The starting design is a 63-residue helical minibinder that lays its first two helices across a largely hydrophobic face of an HTH domain-containing protein from Vibrio.

The target sequence is MSNLFLSENRSQYLKSLFPELTDKQFNCLFYYSLGFPSEKIAKIVGCSNKTIRNQIQILKEKLSLHTSSDLRIIFLIRVITPREDHA

The starting binder is DFDKRAIEFLSFFSEIFKENGEIDDEGRKEVVEALEIVLKILEKQGASDEVIEALKEVIKVLQ

Co-folded model of the target and the binder:
């Protein structure tokens, strides 16, 4: 099951956990959290490496984070502890 | 069930690492560090044993 990173159903669910992000910003966060270097993310998303690095900075600002490693932690926490449907 | 969805995601997450040659050792190391921090957070918050064990298994696979 190597290449269904973001099937449409899984993508819609995961994106719903990050309503403050655009689709492109979410895709950047997703692959970044998987450990992809910016050059690989750029190929997947279809933009320049510089664009991806800029998006990483924007993500840190949008999520009020100081470091890039915090982006992975926040992504993982929201996906693993989804309390929105449980009171 | 959110615990079930979390476990499914963790299995999916580990599958990507195992099958994807695009992630270098540096990226893998950074992800492992993030997962270990997340594990500590979940343990403090009292996450279910099932979710905790699934997360530990992902970390083990990536190391």
């Amino acid at each position: 099951m190597s290449n269904l990173f973001l099937s449409e159903n899984r993508s819609q669910y995961l994106k719903s956990l990050f309503p403050e992000l655009t689709d492109k910003q979410f895709n950047c966060l997703f692959y970044y959290s998987l450990g992809f270097p910016s050059e690989k993310i750029a190929k997947i998303v279809g933009c320049s490496n510089k664009t991806i690095r800029n998006q990483i900075q924007i993500l840190k600002e949008k999520l009020s984070l100081h470091t890039s490693s915090d982006l992975r932690i926040i992504f993982l926490i929201r996906v693993i502890t989804p309390r929105e449907d449980h009171a | 069930d959110f615990d079930k969805r979390a476990i499914e995601f963790l299995s999916f997450f580990s599958e990507i690492f195992k099958e994807n040659g695009e992630i270098d050792d540096e990226g893998r190391k950074e992800v492992v560090e993030a997962l270990e921090i997340v594990l500590k957070i979940l343990e403090k918050q009292g996450a279910s044993d099932e979710v905790i064990e699934a997360l530990k298994e992902v970390i083990k696979v990536l190391q």

Helix 1 brings Phe9, Phe12, Phe13 and Phe17 against a patch that includes target Phe30, Leu34 and Phe75. Helix 2 runs along target Ile73, Leu76 and Ile77, with Glu30 salt-bridged to target Arg72, and the connecting loop reaches target Phe36 and Lys40. Residues not marked as the target's are the binder's. All structures and binding outcomes here are predictions, with no experiment behind them.

The first step builds Phe12→Lys/Glu22→Asp from the starting design, our initial incumbent, and the variant is predicted to be much the weaker binder. Phe12 lies against target Phe5, Arg10 and Phe30, whereas lysine finds no lasting partner, perhaps repelled by the arginine. Asp22 keeps the salt bridge to target Lys40 but loses target Phe36.

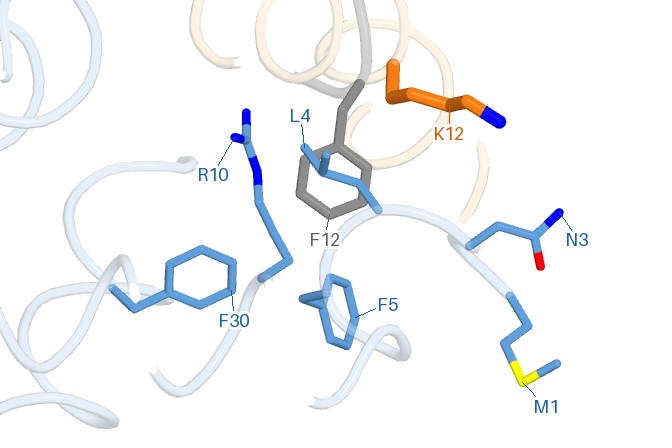
Phe12→Lys is shown near target Phe5, Arg10 and Phe30, with the old side chain gray, the new one orange and target residues blue. Each close-up shows one of several predicted models, with close polar atoms joined by dashes; the discussion ignores those that don't recur across predictions.

Introduced into the incumbent, Glu30→Met/Ile37→Leu produces a large loss in predicted binding. Methionine cannot replace the charge pairing with target Arg72, and leucine reshapes the side chain that meets target Ile73. The variant cannot be placed reliably, so its new contacts are unknown.

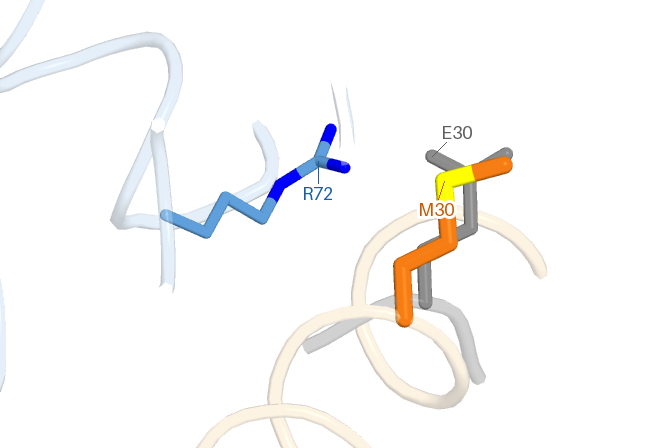
Glu30→Met is shown beside target Arg72.

Relative to the incumbent, Leu10→Met/Ile23→Asn/Val31→Met is expected to bind far worse. Leu10 normally meets target Ile80, Ile23 covers target Gly35 and Phe36, and Val31 skims the surface around target Leu34. No dependable complex emerges, so a more polar loop and crowding at position 31 are only possible causes.

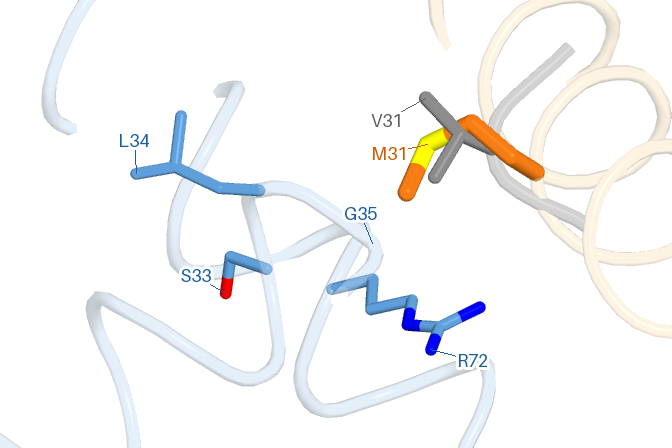
Val31→Met appears with target Ser33, Leu34, Gly35 and Arg72.

Built from the incumbent, Ile23→Leu/Gly27→Asn is modelled as neither stronger nor weaker. Asn27, early in helix 2, adds a hydrogen bond to the backbone of target Gly35, but Leu23 gives up target Phe36 and Phe12 loses target Phe5. Gain and loss may cancel, and the incumbent stays.

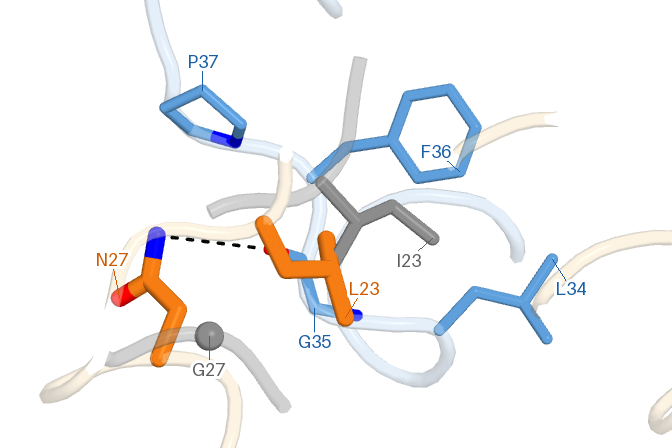
Ile23→Leu/Gly27→Asn is drawn with target Leu34, Gly35, Phe36 and Pro37.

Putting Glu30→Ile/Ile37→Met into the incumbent produces a steep drop in computed binding. The new side chains still touch target Arg72 and Ile73, respectively, but the salt bridge is gone and Ile23 slips off target Gly35. Hydrophobic contact with the arginine seems a poor substitute for an acid, though Met37 may share the blame.

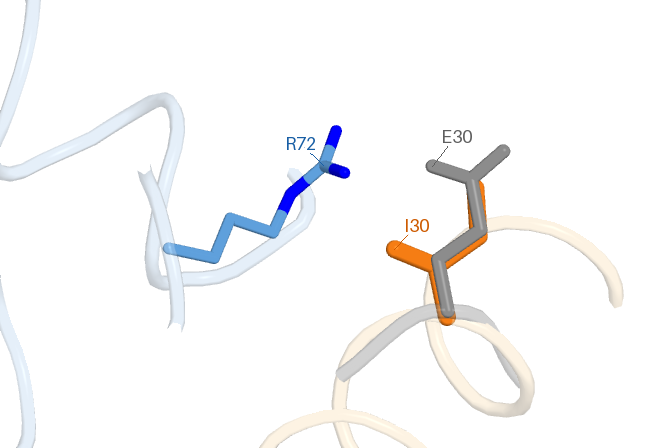
Glu30→Ile is shown with target Arg72.

Compared with the incumbent, Asp1→Ser/Asp24→Thr is predicted to bind better, and both mutations are carried forward. Neither the N-terminal position nor the loop position holds a steady contact with the target, before or after. Elsewhere Phe2 loses target Asp85, and Glu30 sits less closely against target Arg72 while keeping its salt bridge. The contacts do not explain the gain.

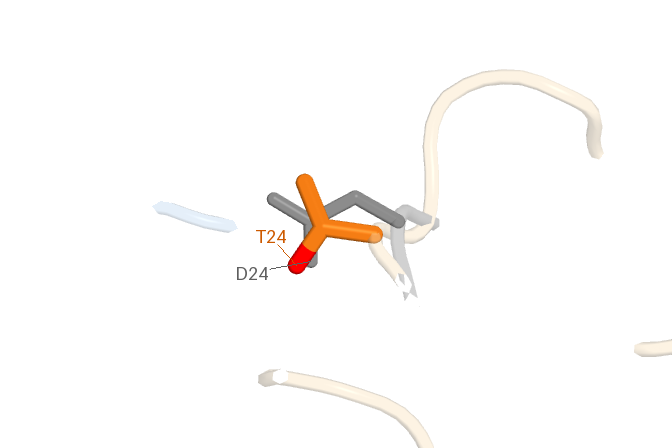
Asp24→Thr is shown with no target residue near enough to draw.

The next step builds Asp25→Glu/Val31→Ile from this incumbent, giving a much weaker predicted binder. Position 25 stays out of the interface, and Ile31 only grazes target Ser33 and Arg72. Ile16 shifts from target Phe5 to target Phe36, which Ile23 loses, so the added bulk may disturb how the binder sits.

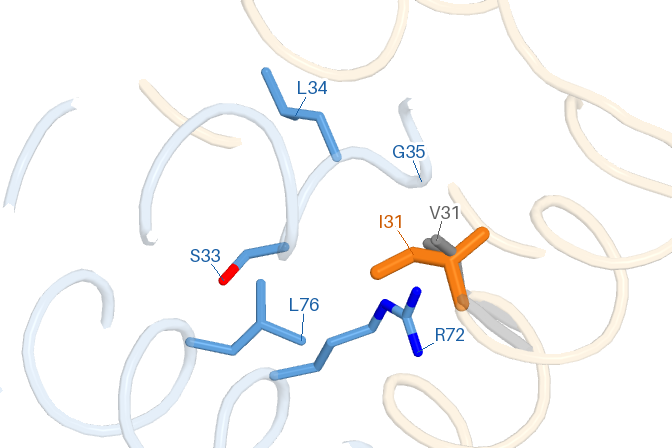
Val31→Ile appears among target Ser33, Leu34, Gly35, Arg72 and Leu76.

In the incumbent, Glu22→Ser/Val38→Phe causes a large predicted loss of binding, leaving no trustworthy docked arrangement. Val38 nestles among target Ile73, Leu76 and Ile77, where a phenyl ring plausibly has no room. Serine also removes the acid next to target Lys40.

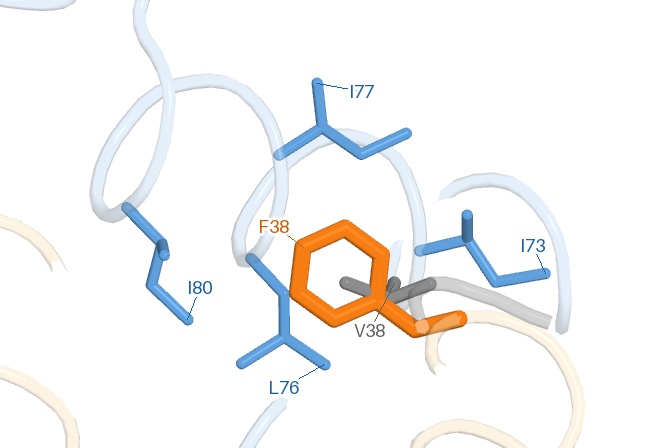
Val38→Phe is drawn with target Ile73, Leu76, Ile77 and Ile80.

Against the incumbent, Ile23→Ala/Leu42→Phe is expected to bind much less well. Alanine surrenders the loop's hold on target Phe36. Phe42 keeps target Thr81 and adds target Ile80, but its neighbour Ile41 comes off target Ile77, so the ring may gain its contact at the expense of the helix's fit.

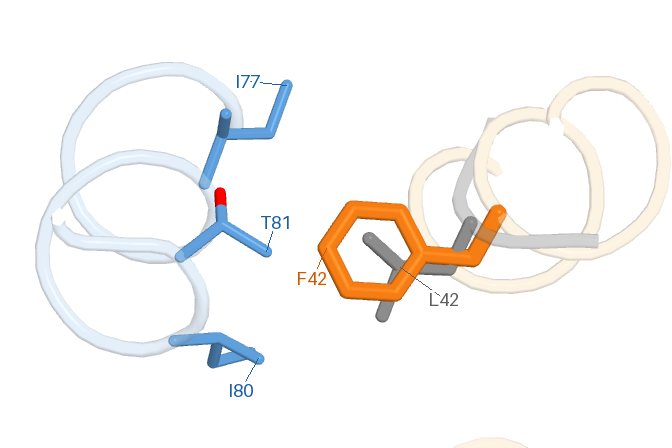
Leu42→Phe is shown near target Ile77, Ile80 and Thr81.

Made from the incumbent, Leu10→Lys/Phe13→Glu/Ile16→Val is by far the weaker binder in the prediction. Leu10 covers target Ile80, Phe13 meets target Ser33, Leu34 and Leu76, and Ile16 touches target Phe5 and Leu34. The variant has no well-defined placement, plausibly because charges are costly to bury against so greasy a surface.

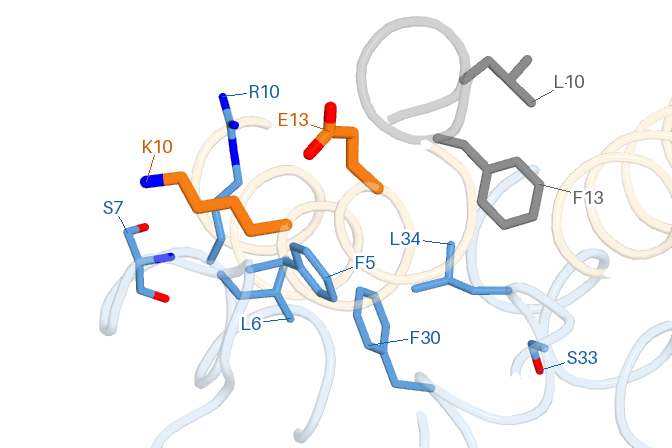
Phe13→Glu and Leu10→Lys are laid onto the earlier design's pose, with target Phe5, Arg10, Phe30, Ser33 and Leu34 drawn.

Introducing Phe12→Leu/Val31→Ala/Leu42→Lys into the incumbent sharply reduces modelled binding. The mutations remove the ring lying against target Phe5, Leu6 and Phe30, trim position 31, and put a charge where leucine meets target Thr81. With the bound geometry uncertain, no single cause stands out.

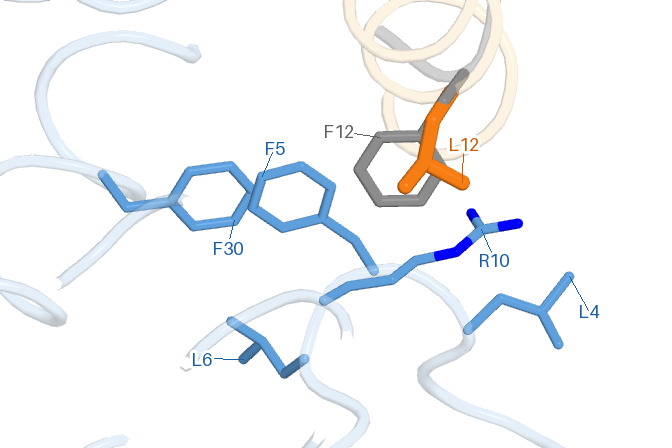
Phe12→Leu appears with target Phe5, Leu6, Arg10 and Phe30.

Relative to the incumbent, Glu30→Leu/Leu42→Ala is predicted to bind far worse, and it docks unconvincingly. Leucine cannot form the salt bridge to target Arg72, and alanine offers target Thr81 less surface. The result fits a need for an acid near that arginine, although each hydrophobic replacement of Glu30 has come with another mutation.

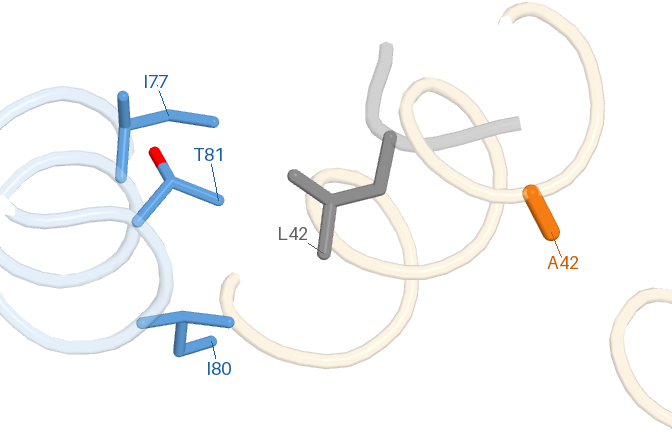
Leu42→Ala is laid onto the earlier design's pose beside target Ile77, Ile80 and Thr81.

The Glu22→Gln/Ala34→Trp variant, built from the incumbent, is computed to be much weaker. Ala34 lies just within reach of target Arg72, Ile73 and Leu76, a gap probably too narrow for tryptophan, and glutamine neutralizes the side chain facing target Lys40. There is no reliable complex against which to check either idea.

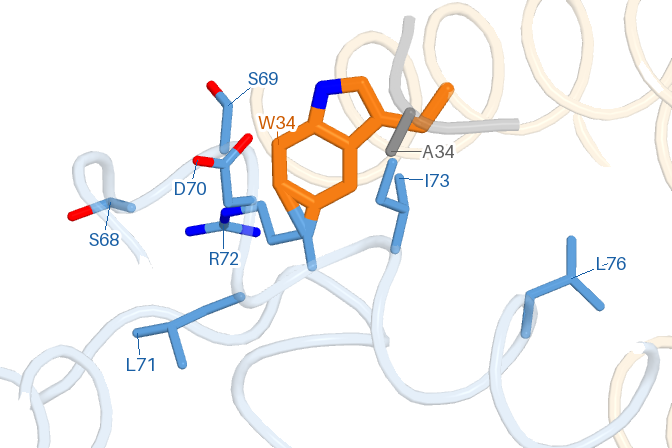
Ala34→Trp is shown with target Ser69, Arg72, Ile73 and Leu76.

Added to the incumbent, Glu8→Ser/Leu10→Phe/Glu22→Ile produces a loss in predicted binding. Ser8 brushes target Arg10, while Ile22 meets target Phe5 and Phe36 and makes a backbone hydrogen bond to target Lys40. Phe10 retains target Ile80, but Ala6 loses it, perhaps displaced by the ring. Most of the contact changes look favorable, so they explain the outcome poorly.

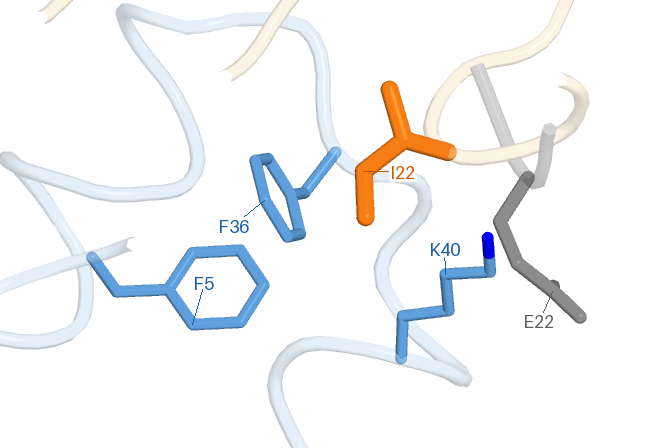
Glu22→Ile is drawn with target Phe5, Phe36 and Lys40.

Compared with the incumbent, Phe12→Asp/Ala34→Asp is expected to bind about the same and is not kept. Asp12 trades contact with target Phe5 and Phe30 for a salt bridge to target Arg10. Asp34 takes over the bridge to target Arg72 from Glu30. Small acids thus seem tolerable where an arginine can pair with them, in contrast to the earlier lysine at position 12.

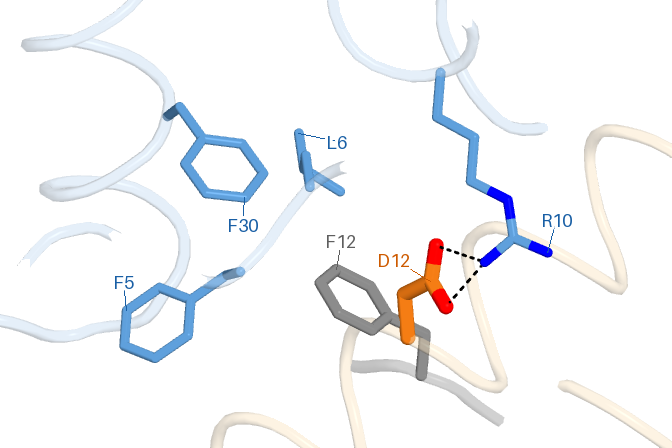
Phe12→Asp appears beside target Phe5, Leu6, Arg10 and Phe30.

The next step builds Phe9→Leu/Leu42→Val from the incumbent, and it is predicted to be the stronger binder, so both mutations stay. Where Phe9 touches target Phe75 and Val79, Leu9 reaches target Arg10, Tyr13, Leu14 and Val79. Phe13 moves from target Leu76 to target Phe75 and Val79, while Val42 simply retains target Thr81. The smaller leucine may let helix 1 settle better, although its effect is not isolated.

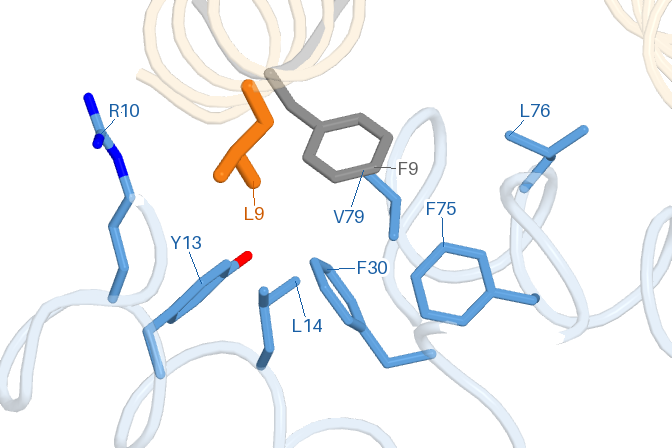
Phe9→Leu is shown among target Arg10, Tyr13, Leu14, Phe75 and Val79.

Introduced into that incumbent, Arg5→Glu/Phe17→Trp/Glu30→Asp produces a gain in predicted binding and is carried forward. Trp17 preserves the contact with target Leu34 and adds a hydrogen bond to its backbone, which an indole can donate and a phenyl ring cannot. Glu5 still rests on target Tyr13, and Asp30 keeps the salt bridge to target Arg72. The hydrogen bond is an attractive explanation, but the mutations share the credit.

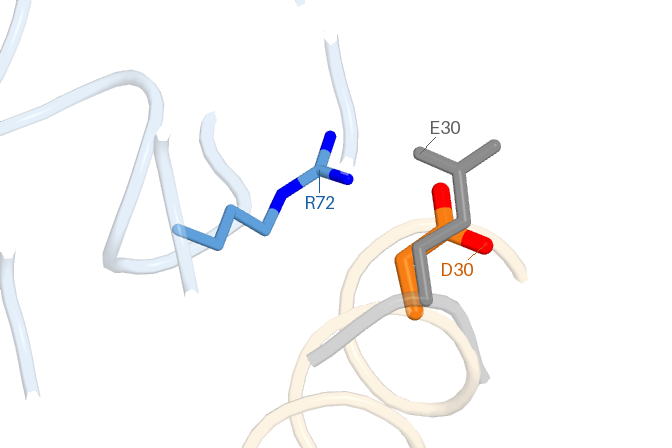
Glu30→Asp is drawn beside target Arg72.

Relative to the incumbent, Gly27→Gln/Val31→Ser is expected to bind far worse, with no clear binding mode. Val31 by now rests against target Leu34, a hydrophobic contact that serine would serve poorly. Glutamine may crowd target Gly35, though asparagine was accommodated there earlier.

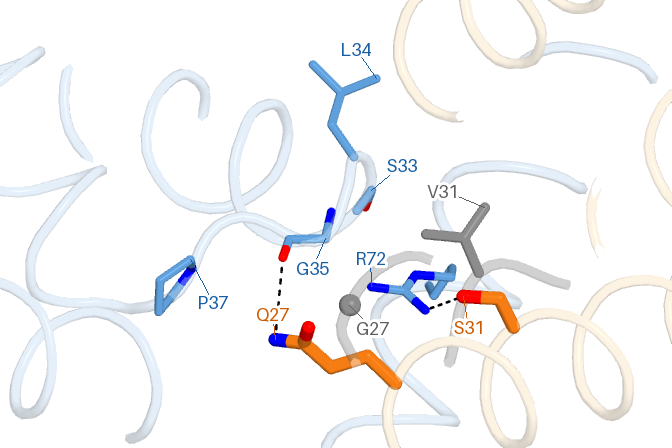
Gly27→Gln/Val31→Ser appears with target Ser33, Leu34, Gly35, Pro37 and Arg72.

The best design overall therefore carries Asp1→Ser/Arg5→Glu/Phe9→Leu/Phe17→Trp/Asp24→Thr/Glu30→Asp/Leu42→Val. It is predicted to bind far better than the start, with a confidently modelled interface.

Its sequence is SFDKEAIELLSFFSEIWKENGEITDEGRKDVVEALEIVLKIVEKQGASDEVIEALKEVIKVLQ

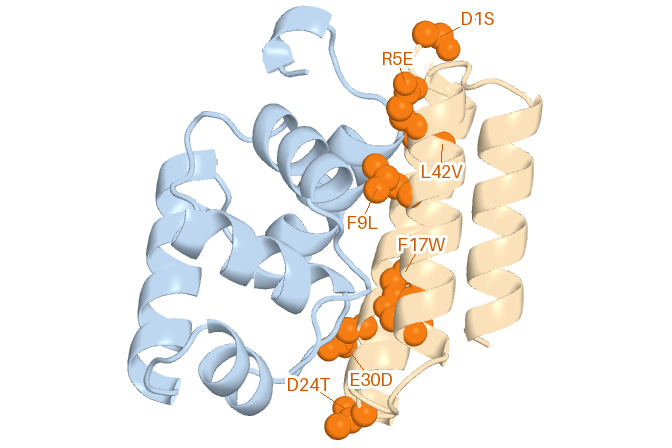
The final complex shows the target in pale blue, the binder in pale orange and the side chains that differ from the start as orange spheres.

Against this target, the predictions favor a closely fitted hydrophobic core edged with acids. On helix 1, that means leucine at 9 and 10 and phenylalanine at 13, covering target Leu14, Phe30, Phe75, Val79 and Ile80, with Ile16 and the hydrogen-bonding Trp17 at target Leu34. In the loop, a sizeable aliphatic residue at 23 suits target Gly35 and Phe36. On helix 2, valine at 31, 38 and 42 is favored, with Leu35, Ile37 and Ile41 completing the strip along target Ile73, Leu76 and Ile77.

At the edges, the predictions favor an acid at 30 for target Arg72 and glutamate at 22 for target Lys40, while position 12 takes phenylalanine or, alongside Asp34, aspartate. Since every step combines mutations, the cautions are inferences: avoid charges at 10, 13 and 42, lysine at 12, large aromatics at 34 and 38, replacing Val31, and leaving target Arg72 without an acidic partner.